Fitting a nanobody to the enamine deaminase RidA

A histidine sits on a helix of the enamine deaminase RidA, offering a ring that can both stack against carbon and share a hydrogen bond. Around it lie a neighbouring helix and a loop of mixed greasy and polar residues, and together they form the site for our binder, a 124-residue nanobody. Every structure and binding outcome here is a computer prediction, and none is measured in a lab.

The target: MSIKFCNPKNVPMPAAGYSNLAIIPANRRLLVLAGQIGNIMNGDILDGIEAQYHQALDNINSIVLSEGGTFKDVARITIFLTEKPDNALIKKSNKHYFSEQPPAMSWIYVSELFRPDVKVEIEAIAAVN

The starting nanobody: DVQLVESGGGLVHPGGSLRLSCAASGRTFSDYSMGWFRQAPGKDREFVAAINSIGIIKYYADSVQGRFTISRDNDKNSVYLQMNSLKPEDTAVYYCAAALTSKLLVKQSEFSYWGRGTQVTVSS

Predicted complex (target, then binder):
């Protein structure tokens, strides 16, 4: 049984491409992911916030795949950024990973992440069989 | 399966520029992550640059960062390496590589398909 994404009628519609609510069915395994950054398998952090954003989503997808899920099983992401990215590139990355029903989201600008070269960090909660 | 053919190599003076092309045939090119590797005489093949399948992320070896640019044109089934400010140590056979994944790949062992290479020579 898949996660139900919806926008309840008694609250304003989302201001961007997210869902207001993700409903996890009973008896699913909850995956609580550490915040993912824009690093690749050799440990290097990619140059540029847009590349880091895409790679962080890829890392989330890889973790969920390791437990038999896909990005449709990601209920929520929380996105921390140290600067404003190019919106068109962000939308391209989202289109690559998100289905028609995107996860619940928060988009938060912060002054600094754990290293100066880390421009983005993304936390995720997923639910799989 | 995909077949890869590199072109654009040649002889150039230090400080010059070359643009390498890699034409792909076979299955849908847009499903493949691509890389460039090089091998100088008597040395192991080394990583140069990589680009993921949709072209959003690119990664470069330290020795070429700022001088080389990888790009792709999925409509033309091609990947390119623009090489500026060439140095004698860039002299090598350059190989195009592909793997059927959307992920960015940087290790030689992760790539399944390889071209035959194109020679780049940088000398006075």
């Amino acid at each position: 049984m898949s996660i139900k994404f919806c926008n309840p009628k008694n609250v304003p519609m989302p201001a961007a491409g997210y869902s207001n609510l993700a409903i996890i069915p009973a008896n699913r395994r909850l995956l609580v992911l550490a915040g993912q950054i824009g690093n690749i398998m050799n440990g290097d952090i990619l140059d540029g916030i847009e590349a880091q954003y895409h790679q962080a989503l890829d890392n989330i997808n890889s973790i969920v795949l390791s437990e038999g899920g896909t990005f449709k099983d990601v209920a929520r992401i929380t996105i921390f950024l140290t600067e404003k990215p190019d919106n068109a590139l962000i939308k391209k990355s989202n289109k690559h990973y998100f289905s028609e029903q995107p996860p619940a989201m928060s988009w938060i600008y912060v002054s600094e992440l754990f290293r100066p070269d880390v421009k983005v960090e993304i936390e995720a909660i997923a639910a799989v069989n | 399966d995909v077949q890869l053919v590199e072109s654009g190599g040649g002889l150039v003076h230090p400080g010059g520029s070359l643009r390498l092309s890699c034409a792909a045939s076979g299955r849908t090119f847009s499903d493949y992550s691509m890389g460039w590797f090089r091998q100088a005489p008597g040395k192991d093949r080394e990583f140069v640059a990589a680009i993921n399948s949709i072209g959003i992320i690119k990664y470069y070896a330290d020795s070429v960062q700022g001088r080389f640019t990888i790009s792709r044109d999925n409509d033309k089934n091609s990947v390119y390496l623009q090489m500026n400010s060439l140095k004698p140590e860039d002299t090598a056979v350059y190989y195009c590589a592909a793997a059927l994944t959307s992920k960015l790949l940087v290790k030689q062992s992760e790539f399944s398909y390889w071209g035959r290479g194109t020679q780049v020579t940088v000398s006075s």

Residues are numbered sequentially along each chain, with no antibody numbering scheme. In the starting model, the binder's CDR2 loop gathers around that histidine, the target's His54, while CDR3 reaches further along the same helix. Both also touch the target loop that holds Ile40. Each mutant is built from, and compared with, the best design so far, which we call the incumbent.

1. Problem: Could V106I give the binder a tighter hold on the target? Solution: Yes, the predicted hold is tighter. The binder's Val106, in CDR3, only grazes Ile40 and Asn42 in the target's loop. Isoleucine keeps the same branched, nonpolar shape with an extra carbon, and it settles against Asn42. That added reach probably closes a small gap at the interface. V106I is carried forward into the incumbent.

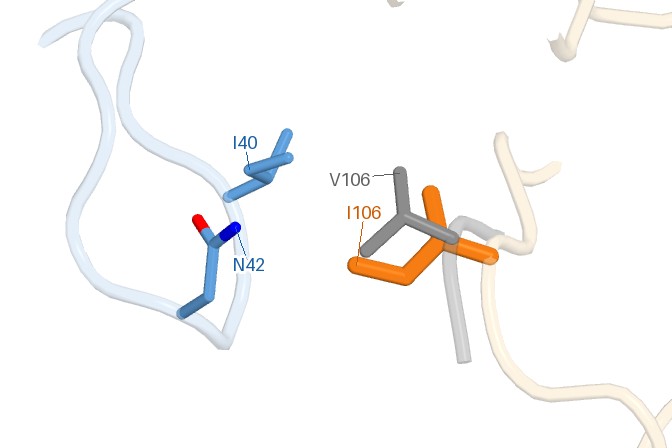
V106I beside the target's Ile40 and Asn42, with the old side chain in gray, the new one in orange and target residues in blue. These views use one predicted model apiece and draw its polar contacts as dashes; a bond that most other predictions lack is treated as absent in the text.

2. Problem: Does the I56T mutant bind the target less or more avidly than the incumbent? Solution: Far less avidly, by prediction. The binder's Ile56, in CDR2, spans two target helices, resting on His54 of one and Lys92 and Ser93 of the other. With threonine there, the model cannot place the binder reliably. Threonine is also branched, but it is smaller and carries a hydroxyl, so this spot seems to need more nonpolar bulk. Ile56 stays.

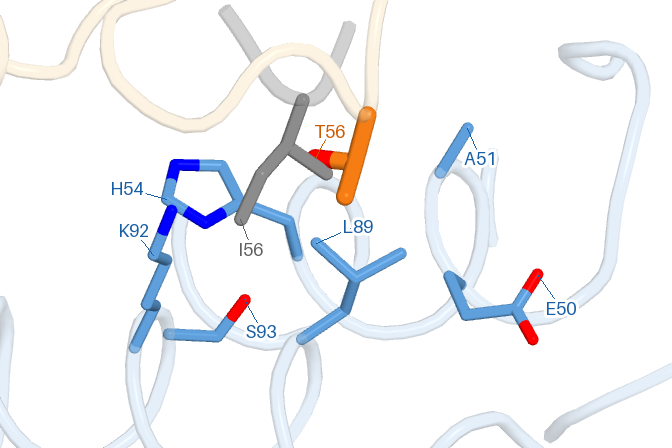
I56T among target residues that include His54, Lys92 and Ser93.

3. Problem: Does I54Y weaken or strengthen binding to the target? Solution: It weakens predicted binding sharply. The binder's Ile54, also in CDR2, nestles against the target's His54, Lys92 and His96, and its backbone hydrogen-bonds to Lys92. An aromatic ring might seem a natural partner for histidines, yet the mutant yields no trustworthy arrangement of the complex. Perhaps the long, rigid tyrosine does not fit and pushes the backbone away. The incumbent keeps Ile54.

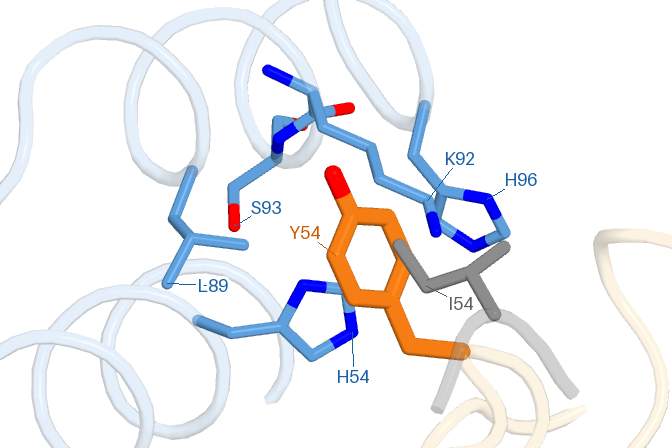
I54Y near the target's His54, Lys92 and His96.

4. Problem: Would the binder bind better or worse after N52S? Solution: Worse, the model suggests. The binder's Asn52, in CDR2, hydrogen-bonds to the target's His54, whereas Ser52 makes no lasting contact with the target. Serine can form hydrogen bonds too, but it is probably too short to reach the ring. Elsewhere the binder's Ile106 gains a contact with the target's Ile40, which evidently does not make up the difference. Asn52 is retained.

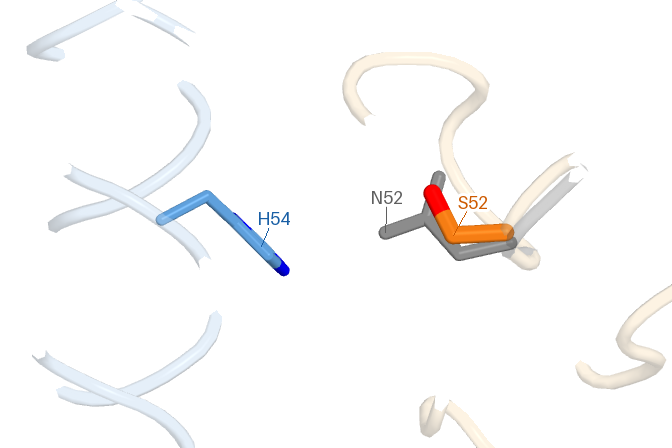
N52S next to the target's His54.

5. Problem: Which way, if any, does binding move for the Y59T mutant? Solution: Steeply downward, in the prediction. The binder's Tyr59, in CDR2, lies against Ile40, Asp44 and Leu46 of the target's loop and hydrogen-bonds to Asn42 and Asp44. With threonine, no dependable binding position emerges. Both side chains have a hydroxyl, but tyrosine holds it at the end of a broad ring, and threonine likely offers neither the reach nor the surface. The mutation is dropped.

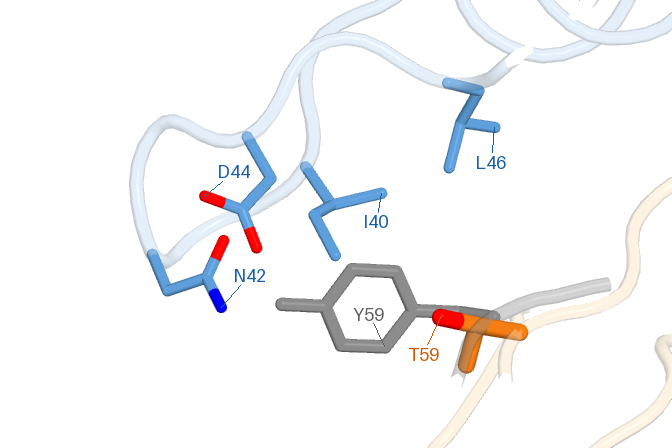
Y59T facing the target's Ile40, Asn42, Asp44 and Leu46.

6. Problem: Could I57V tighten the binder's grip? Solution: Yes, the computed grip is firmer. The binder's Ile57, in CDR2, presses on the target's Leu46, His54 and Gln55. Valine, a carbon smaller, keeps Leu46 and His54 and trades Gln55 for Ala51, while the binder's Ile106 comes to rest on the target's Ile40. One reading is that the trimmed side chain lets the whole nanobody seat more snugly. The incumbent now carries V106I+I57V.

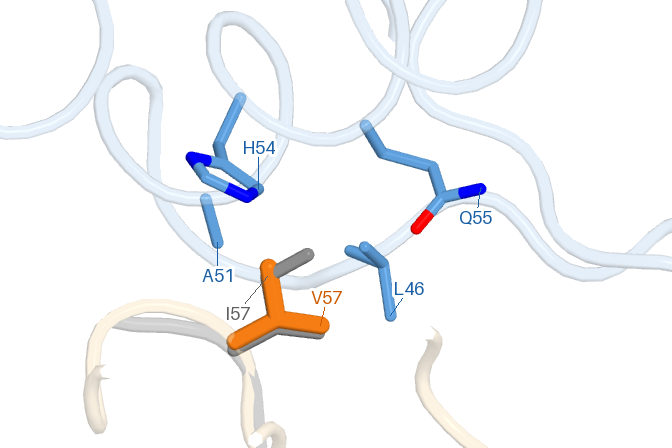
I57V with the target's Leu46, Ala51, His54 and Gln55.

7. Problem: Is the Y59V mutant a less or more avid binder than the incumbent? Solution: It is predicted to be much less avid. The binder's Val59 merely brushes the target's Ile40 and Leu46, and the tyrosine's hydrogen bonds to Asn42 and Asp44 are gone. The loss spreads to CDR3, where Ile106 lets go of the target's Ile40 and Asn42. Small replacements fare badly here whether polar or greasy, which suggests that the full tyrosine anchors the binder to this loop. Tyr59 stays.

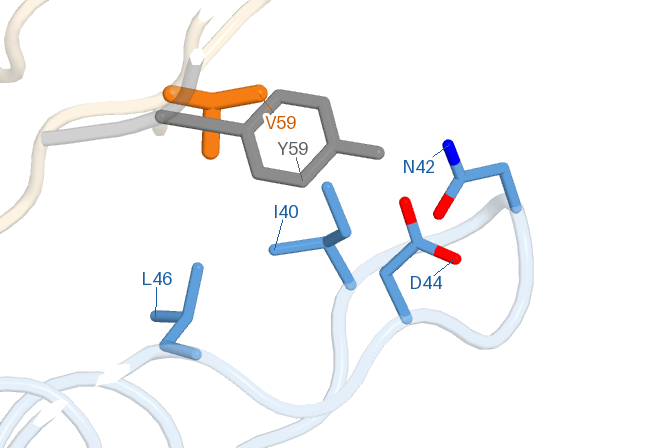
Y59V opposite the target's Ile40, Asn42, Asp44 and Leu46.

8. Problem: Does K103G weaken or strengthen binding? Solution: It weakens the modelled binding. The binder's Lys103, in CDR3, forms a salt bridge with the target's Asp58 and a hydrogen bond with Ser62, a helical turn further on. Glycine has no side chain and hardly meets Asp58 at all. Losing those interactions is the simplest explanation, though glycine may also make CDR3 floppier. The incumbent is unchanged.

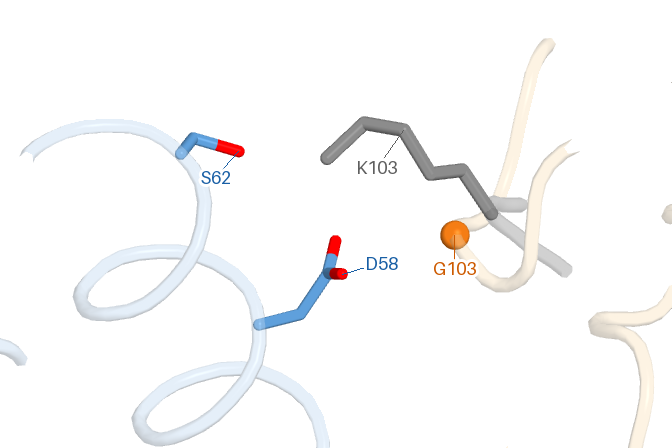
K103G alongside the target's Asp58 and Ser62.

9. Problem: Would the binder do better or worse with K103R? Solution: Neither, as predicted binding is about the same. The binder's Arg103 preserves the salt bridge to the target's Asp58 and the hydrogen bond to Ser62, and it also leans against Asp58. These long, positively charged side chains appear to do much the same job, and the extra packing brings no clear benefit. Lys103 remains for the next mutant.

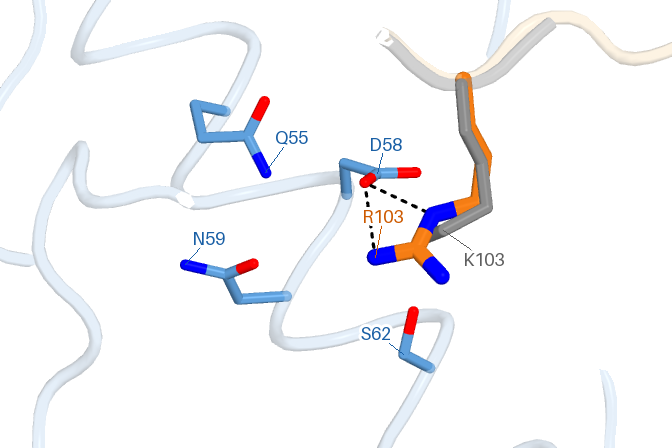
K103R with the target's Gln55, Asp58, Asn59 and Ser62.

10. Problem: In which direction, if either, does L104N shift binding? Solution: Downward, and the predicted drop is large. The binder's Leu104, in CDR3, sits against the target's Ile40, one hydrocarbon side chain on another. With asparagine, the model is unsure where the binder belongs. Asparagine is close to leucine in shape, so polarity is the likely culprit: an amide gives up water when buried, and isoleucine's side chain offers no hydrogen bond in return. Leu104 is kept.

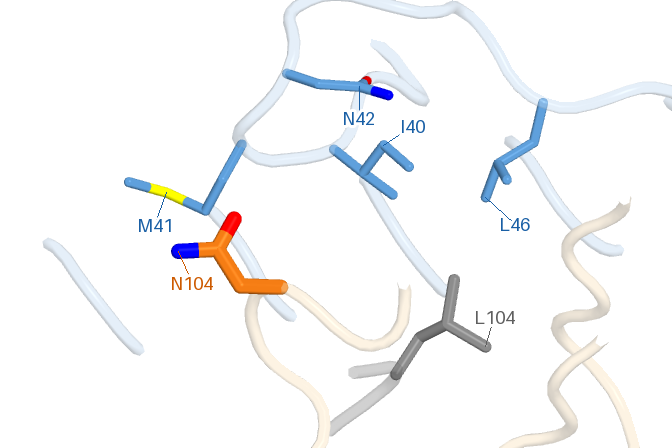
L104N, laid onto the earlier design's pose, near the target's Ile40, Met41, Asn42 and Leu46.

11. Problem: Could N52Q give the binder a tighter hold? Solution: No, the expected hold stays similar. The binder's Gln52 keeps the hydrogen bond that asparagine makes to the target's His54 and adds some packing on that residue. Meanwhile the binder's Tyr59 slips off the target's Leu46, so gain and loss may cancel. Either amide seems able to reach the histidine, and the incumbent keeps Asn52.

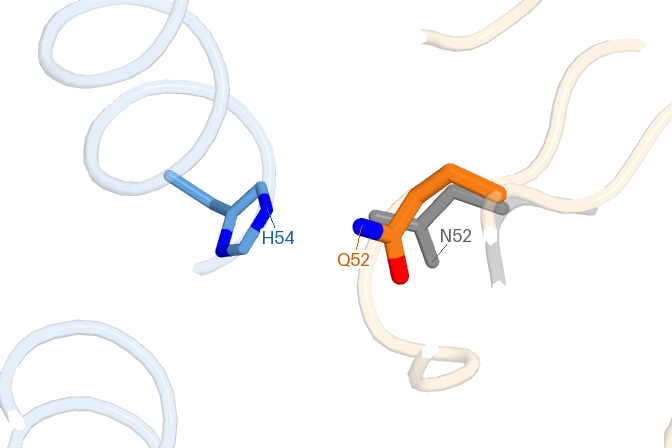
N52Q beside the target's His54.

12. Problem: Does the N52M mutant bind less or more avidly than the incumbent? Solution: Far less avidly, according to the calculation. Methionine removes the amide through which the binder's Asn52 bonds to the target's His54, and the predicted complex becomes unreliable. Since the similarly long glutamine is tolerated, length alone is an unlikely cause. Taken with the serine result, this points to a need for a polar group that can reach the histidine. The mutation is set aside.

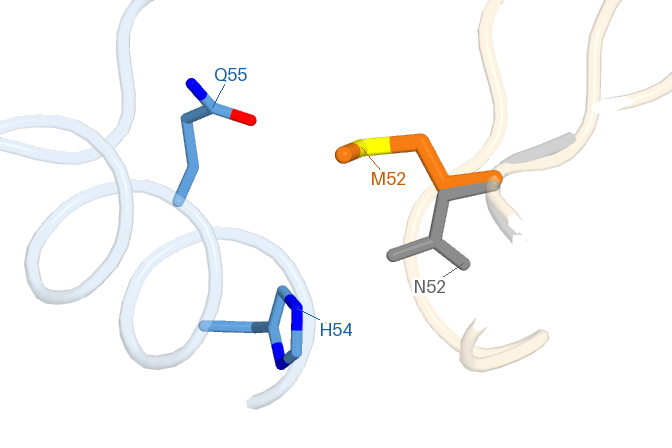
N52M, laid onto the earlier design's pose, by the target's His54 and Gln55.

13. Problem: Does L104Q weaken or strengthen the interaction? Solution: It weakens it greatly, in the model. The binder again gives up the leucine that rests on the target's Ile40, and again no convincing docked position appears. Glutamine's extra length does not rescue the amide, which supports the inference that this patch wants a nonpolar partner. Leu104 stays.

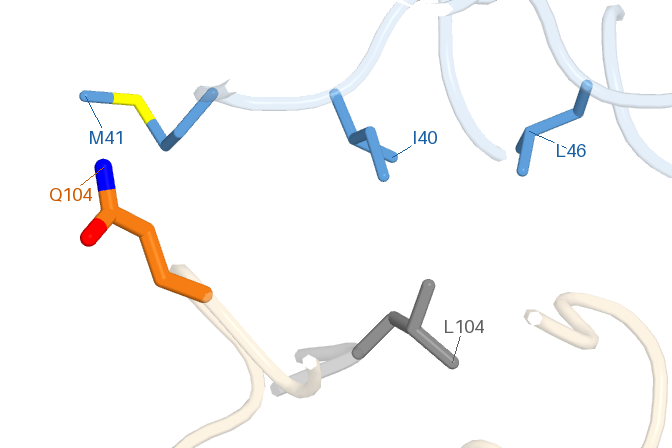
L104Q, laid onto the earlier design's pose, near the target's Ile40, Met41 and Leu46.

14. Problem: Would the binder bind better or worse after K103Y? Solution: Better, the prediction says. The binder gives up its salt bridge to the target's Asp58, but Tyr103 lies against that residue and hydrogen-bonds to Asn61, Ser62 and the backbone at Asp58 and Ser62. The binder's Ile56 loses touch with the target's His54 along the way. Positive charge is apparently dispensable here, perhaps because exposed salt bridges compete with water, while a stiff ring can combine packing with well-placed polar contacts. K103Y joins the incumbent.

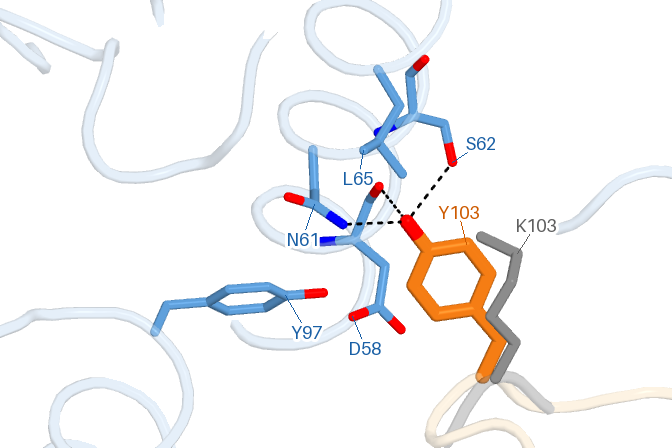
K103Y with target residues that include Asp58, Asn61 and Ser62.

15. Problem: With Tyr103 now in the binder, which way, if any, does Y59V move binding? Solution: Downward, by prediction. The binder's Val59 again only skims the target's Ile40 and Leu46, with none of tyrosine's hydrogen bonds to Asn42 and Asp44. The setback is smaller than before, and this time Ile106 is not dislodged. Tyr103 may help steady CDR3, but it does not make Tyr59 expendable, and the incumbent stands.

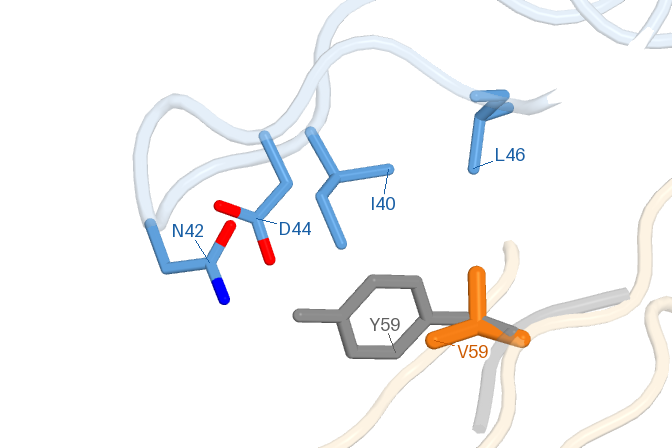
Y59V in the Tyr103 background, with the target's Ile40, Asn42, Asp44 and Leu46.

The best design overall is V106I+I57V+K103Y, which is predicted to bind far better than the starting nanobody and has a confidently modelled interface.

Its sequence: DVQLVESGGGLVHPGGSLRLSCAASGRTFSDYSMGWFRQAPGKDREFVAAINSIGIVKYYADSVQGRFTISRDNDKNSVYLQMNSLKPEDTAVYYCAAALTSYLLIKQSEFSYWGRGTQVTVSS

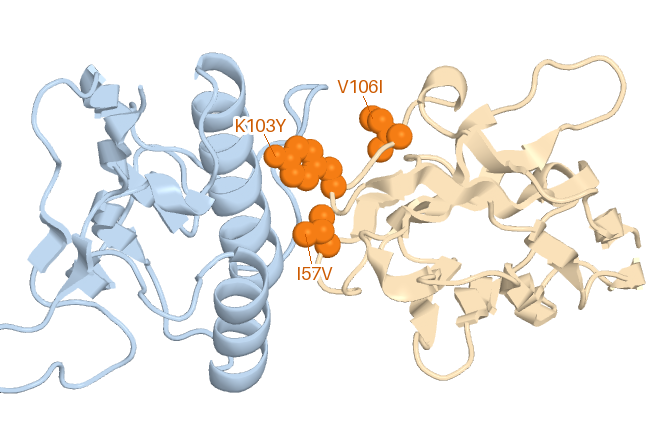
The whole final complex, with the target in pale blue, the binder in pale orange and the side chains that differ from the start as orange spheres.

So what does RidA want from a binder? Around the target's His54 and the neighbouring helix, the predictions favor an amide at binder position 52, isoleucines at 54 and 56, and a compact valine at 57. Against the target's Ile40 loop, they favor tyrosine at binder position 59 for both packing and hydrogen bonds, with nonpolar leucine at 104 and isoleucine at 106. Along the target's Asp58, Asn61 and Ser62, they favor a long hydrogen-bonding side chain at 103, with tyrosine ahead of lysine or arginine. The final model also has hydrogen bonds from the binder's Ser102 to the target's His96 and from framework Gln65 to the target's Asp47, though no mutant tests them.

In the binder, the predictions argue against serine or methionine at 52, a bulky tyrosine at 54, threonine at 56, small residues at 59, glycine at 103 and polar amides at 104.